A phenylalanine on a beta strand of the alpha-crystallin B chain was the landmark of this site. The starting nanobody gathered framework side chains around its ring and laid its CDR3 loop alongside the strand, backbone to backbone. All the structures and binding outcomes described here were predicted by computation, and none was measured.

Target sequence: MRLEKDKFSVNLNVKHFSPEELKVKVLGDMIEVHGKHEERQDEHGFVTREFNRKYRVPADVDPLSITSSLSSDGVLTVNGPRKQADIPERTIPISREEKPAIAGAQRK

Starting nanobody: QVQLVESGGGLVQAGGSLRLSCAASGSLSGLISRGWYRQAPGKQRELVAAIYVDGEIDYADSVKGRFTISRDNAKNTVYLQMNSLKPGDTAVYYCNLALDEDGIQIHYWGQGTQVTVSS

Backbone model:
Amino acid sequence: MRLEKDKFSVNLNVKHFSPEELKVKVLGDMIEVHGKHEERQDEHGFVTREFNRKYRVPADVDPLSITSSLSSDGVLTVNGPRKQADIPERTIPISREEKPAIAGAQRK
Amino acid sequence: QVQLVESGGGLVQAGGSLRLSCAASGSLSGLISRGWYRQAPGKQRELVAAIYVDGEIDYADSVKGRFTISRDNAKNTVYLQMNSLKPGDTAVYYCNLALDEDGIQIHYWGQGTQVTVSS
């Protein structure tokens, strides 16, 4: 899991799995990533692989903004924008009102 | 890559004994456990016995007191001594080896050895 100033991301090497063998869920403030593939025959028997990962969604990331992608070289990326934790610099305007600008939920 | 070779299966009368062996070759880096599963016709594969890298052992309830798993690390071999065999122990027995590679649990399985217990 990586935390940068403007984003949260998780990168997993899942080269042995197809997209159909992976599941990414966001449940409350938790990301769950599960991979499991069917038995693969080899010369002397067979092989199965499985993993589970859990990551906490940072408080400054909207869980609804989290998306995932699988690269052609087998890297699963789960990420979302961070709301800046910068305390707003407040030049108190004599007569101006700031509109709240909330980064919208990313489409999934 | 890991290769597993099972031996020791066969036909035995109820009350008899068999000893299964499983020799592993290849890289065992990241070893979690070695053991035996079995699968009877029409049933799901079930754990019989496992021995973990730290020496902890787990048995299925149905075989406790009758089966003993052991290992010879110098030969990369795991054994299953099966005593007091019952017709319900009839199954294909698979050697299993579990590794952790980069947080992925990998199971290697042998071709299986038939154990048949006649009444």

With each chain numbered sequentially, binder residues Gln105, His107 and Trp109 paired with the backbones of target Glu50, Thr48 and Phe46. The binder's Arg45, Tyr94 and Trp109 surrounded Phe46, while its Ile104, Ile106 and Tyr108 rested on target side chains along the strand. Each candidate carried one change to the parent, the best design at the time.

The first candidate, Y108D, came out far behind the starting design in the prediction. Tyr108, at the end of CDR3, had covered target Val47, and with aspartate the complex could not be modelled with confidence. A short, charged side chain was probably a poor substitute for a ring against this nonpolar surface.

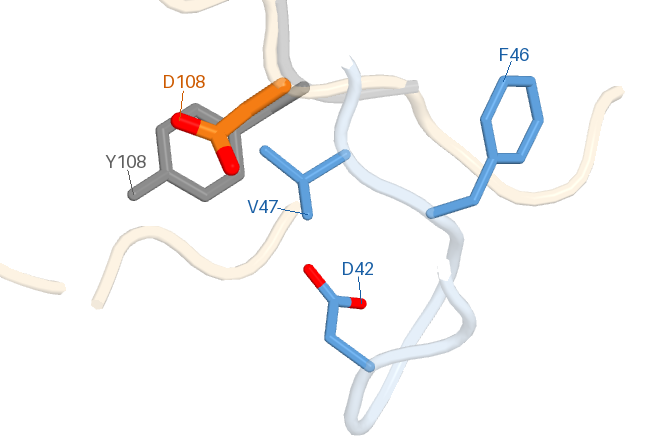
Y108D is shown near target Asp42, Phe46 and Val47, with the old side chain gray, the new one orange and the target residues blue. Here and below, any dashes link polar atoms that lie close in one sampled model; the text counts only contacts that most of the models share.

With I106W, predicted affinity fell steeply. Binder Ile106 had lain against target Arg49, whose long aliphatic stem offers a packing surface. The tryptophan candidate yielded no reliable binding geometry, so a poor fit of the bulky indole remained only an inference.

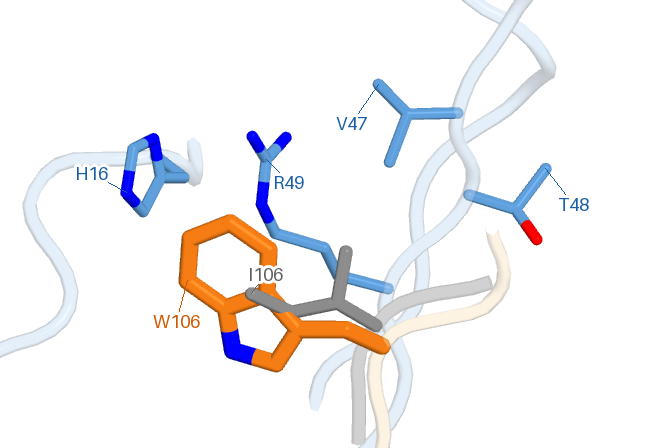
I106W is shown with target His16, Val47, Thr48 and Arg49.

Q105L was predicted to be advantageous, and this candidate became the parent. Leucine made the same main-chain hydrogen bond to target Glu50 as glutamine had, so the contacts did not explain the gain.

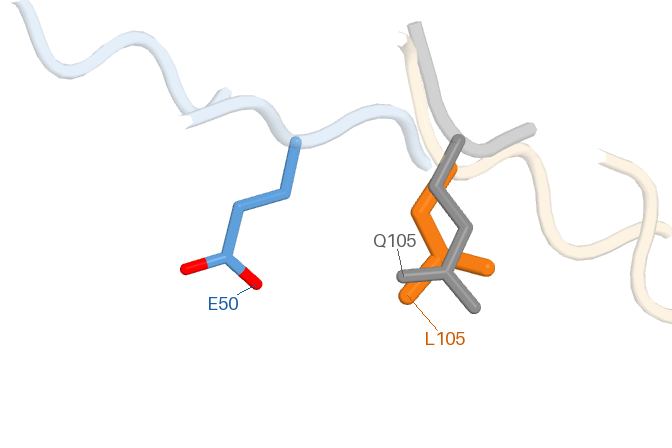
Q105L is shown beside target Glu50.

I104Y was predicted to be severely damaging. In the new parent, Ile104 sat against both Arg49 and Phe51 of the target. Tyrosine kept Phe51 and reached the backbone of target Asn13 with a hydrogen bond, but gave up Arg49. The polar contact apparently could not replace the fit of isoleucine.

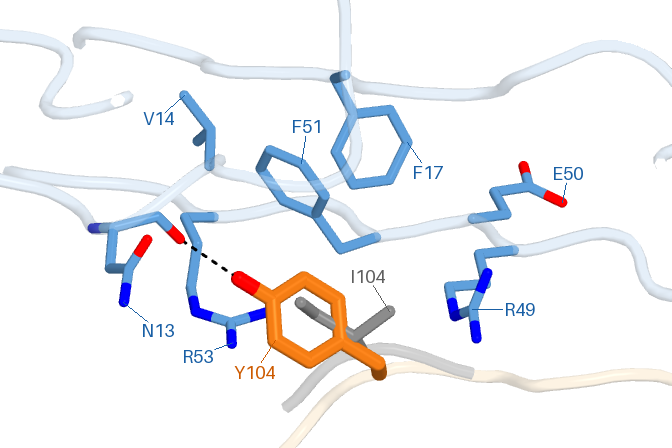
I104Y is shown among target residues including Asn13, Phe17, Arg49 and Phe51.

The I106M candidate finished far behind the parent in the prediction. Methionine still leaned on target Arg49, leaving no lost contact to blame. It is more flexible than isoleucine and lacks the branch at the beta carbon that favors an extended backbone, so it may have supported the paired strand less well.

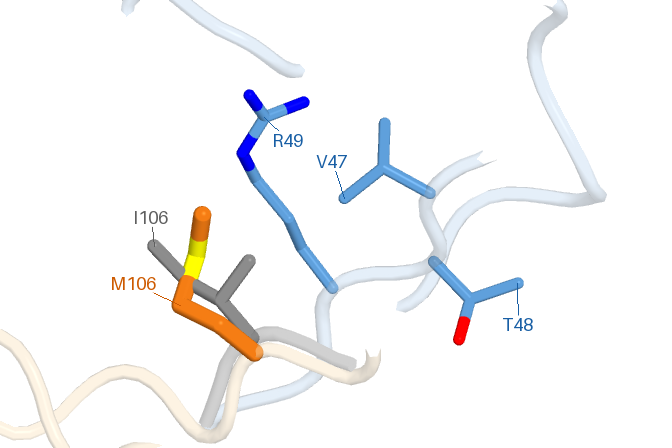
I106M is shown with target Val47, Thr48 and Arg49.

L105W was expected to reduce affinity. The backbone link to target Glu50 survived, although framework Gln3 of the binder lost its hydrogen bond to target His44. That distant loss was an uncertain explanation, and locally the indole added bulk without finding a new partner.

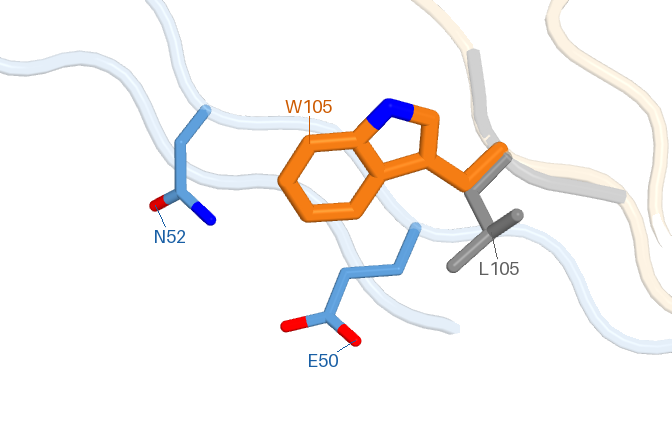
L105W is shown near target Glu50 and Asn52.

L105E lowered predicted affinity as well. Pairing with target Glu50 persisted, and binder Trp109 even gained a hydrogen bond to target Thr48. Repulsion between the new carboxylate and that of Glu50 was a plausible cost.

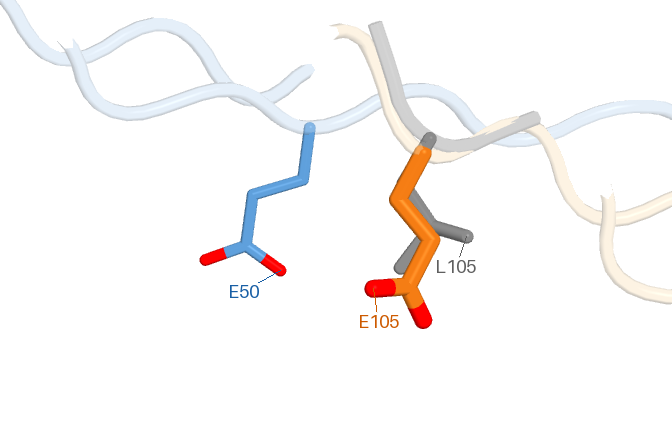
L105E is shown next to target Glu50.

I104E came out behind in the prediction. Glutamate formed a salt bridge with target Arg49 and lay against both it and Phe17, but lost isoleucine's contact with Phe51. The ion pair probably did not repay the cost of drawing a charge out of water into aromatic surroundings.

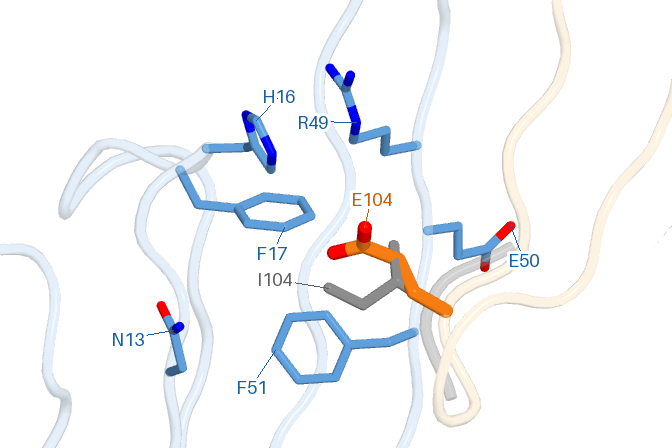
I104E is shown with target residues including Phe17, Arg49 and Phe51.

After I104N, predicted affinity fell sharply. Where isoleucine had settled against target Arg49 and Phe51, asparagine only grazed Phe17, Glu50 and Phe51. It seemed too short and too polar to fill the space.

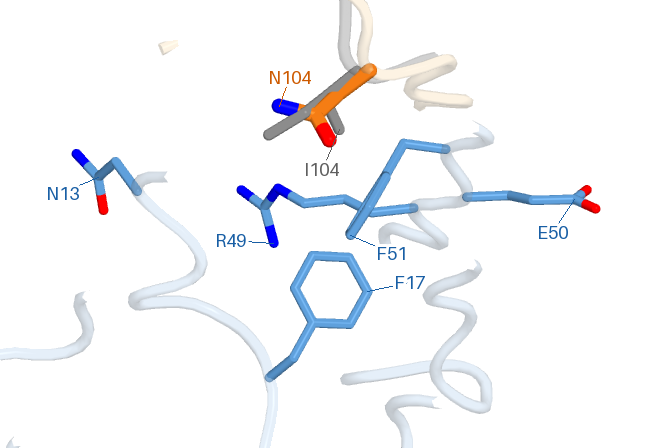
I104N is shown amid target Asn13, Phe17, Arg49, Glu50 and Phe51.

H107S was predicted to be tolerated, with no clear gain, and the parent was kept. Serine preserved the main-chain hydrogen bond to target Thr48, suggesting that the imidazole ring had contributed little.

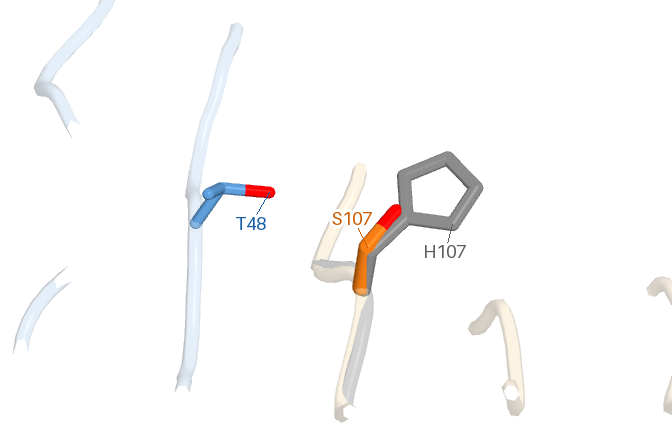
H107S is shown beside target Thr48.

The change I104Q was expected to reduce affinity. Like tyrosine, glutamine bonded to the backbone of target Asn13 and held on to Phe51 while leaving Arg49. Binder Trp109 also gained a hydrogen bond to target Thr48. Added hydrogen bonds again appeared to be worth less than well-fitted nonpolar packing.

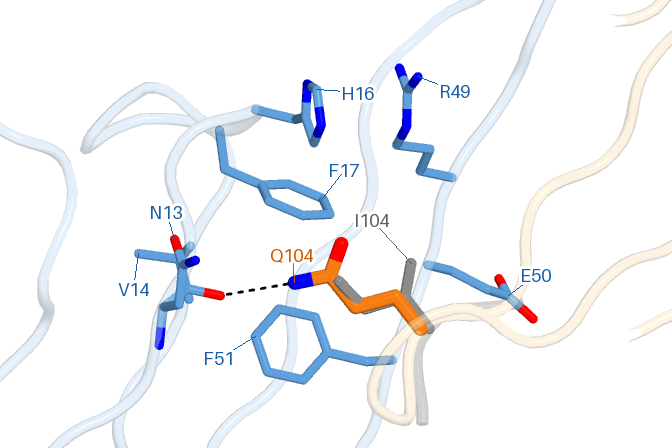
I104Q is shown with target residues including Asn13, Arg49 and Phe51.

With G103F, predicted affinity rose, and the change joined Q105L in a new parent. Binder Gly103, having no side chain, had merely brushed target Phe51 and Arg53. The phenyl ring lay against both and extended to target Leu12 and Val14. Covering this largely hydrophobic patch seemed to outweigh the loss of a hydrogen bond from the backbone of binder Asp102 to Arg53.

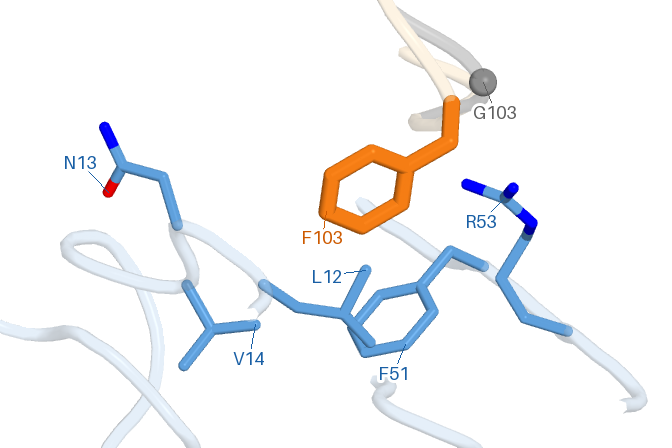
G103F is shown with target Leu12, Asn13, Val14, Phe51 and Arg53.

F103V came out far behind this parent in the prediction. Valine retained target Arg53 but no longer reached Leu12, Val14 or Phe51. Hydrophobic character alone was evidently insufficient without the length and breadth of the ring.

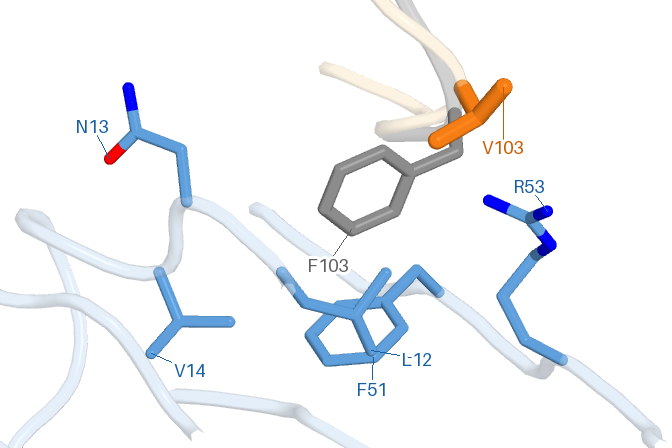
F103V is shown near target Leu12, Asn13, Val14, Phe51 and Arg53.

L105T left predicted affinity about level and was not carried forward. Threonine, small and well suited to strands, maintained the backbone pairing with target Glu50. The position therefore did not appear to require a strongly hydrophobic residue.

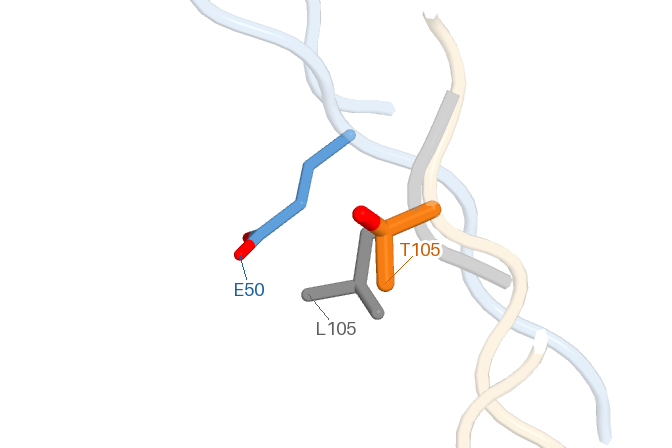
L105T is shown alongside target Glu50.

L105N was likewise predicted to be tolerated, and leucine stayed. The bond to target Glu50 held, while that between binder Gln3 and target His44 disappeared without evident cost. Leucine, threonine and asparagine are all shorter than the less favored glutamine, glutamate and tryptophan, which hinted that compactness mattered here.

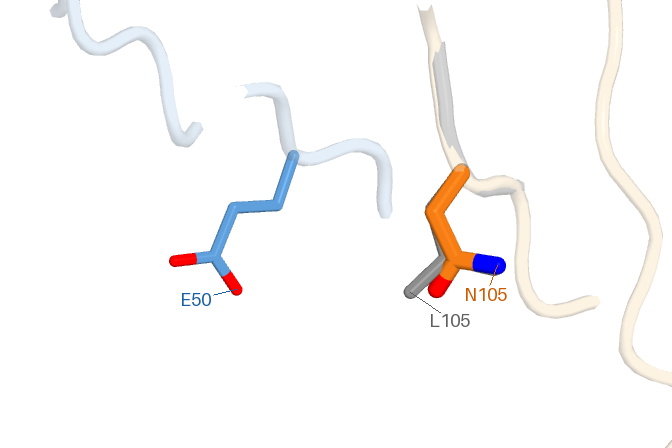
L105N is shown with target Glu50.

The H107T candidate drew roughly even in the prediction and did not replace the parent. Threonine paired with the backbone of target Thr48 just as histidine and serine had, supporting a mainly backbone role for this position.

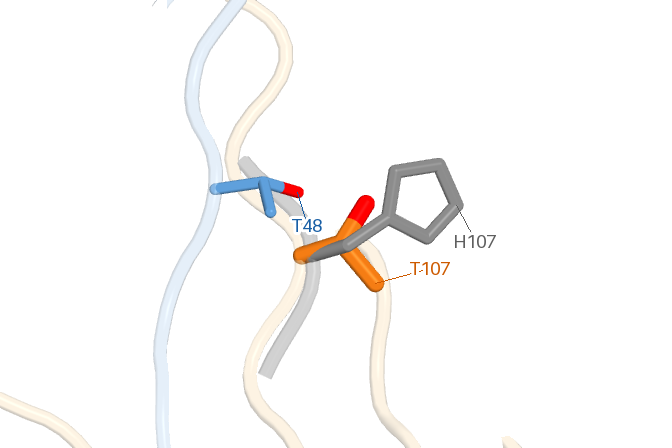
H107T is shown next to target Thr48.

I106T was expected to leave affinity essentially unchanged, so the parent stood. Threonine kept the packing against target Arg49. Elsewhere, binder Ile104 gained contact with target Phe17, and binder Gln3 lost its hydrogen bond to target His44. Threonine shares isoleucine's beta branch, which methionine and tryptophan lack, so shape probably counted for more than hydrophobicity.

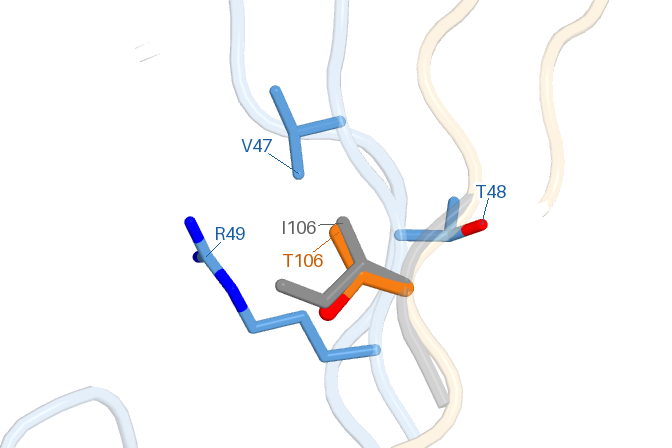
I106T is shown near target Val47, Thr48 and Arg49.

The best design overall combined G103F and Q105L. It came out far ahead of the starting nanobody in the prediction, with a confidently modelled interface.

Final nanobody: QVQLVESGGGLVQAGGSLRLSCAASGSLSGLISRGWYRQAPGKQRELVAAIYVDGEIDYADSVKGRFTISRDNAKNTVYLQMNSLKPGDTAVYYCNLALDEDFILIHYWGQGTQVTVSS

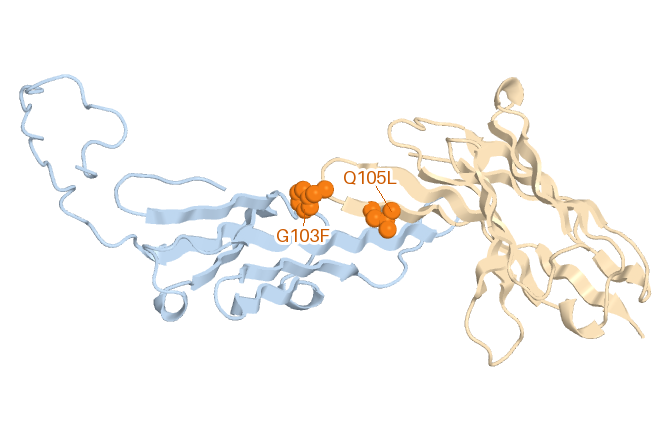
The final complex is shown with the target pale blue, the binder pale orange and the side chains introduced by G103F and Q105L as orange spheres.

For this target, the predictions favored a binder that paired its backbone at positions 105, 107 and 109 with target Glu50, Thr48 and Phe46, and placed well-fitted side chains around that pairing. Position 103 did best with an aromatic ring spanning target Leu12, Val14, Phe51 and Arg53, and position 104 with isoleucine against Arg49 and Phe51. Position 106 suited a beta-branched residue, and 108 favored tyrosine over aspartate against target Val47. There was more latitude at 105, which accepted leucine, threonine or asparagine, and at 107, which accepted histidine, serine or threonine. The framework also engaged target Glu39, His44 and Phe46 in the final model, though its residues were never varied.

The predictions disfavored acidic residues at 104, 105 and 108, longer or bulkier side chains at 105 and 106, and small ones at 103. At 104, they consistently went against trading close nonpolar packing for a hydrogen bond or a salt bridge.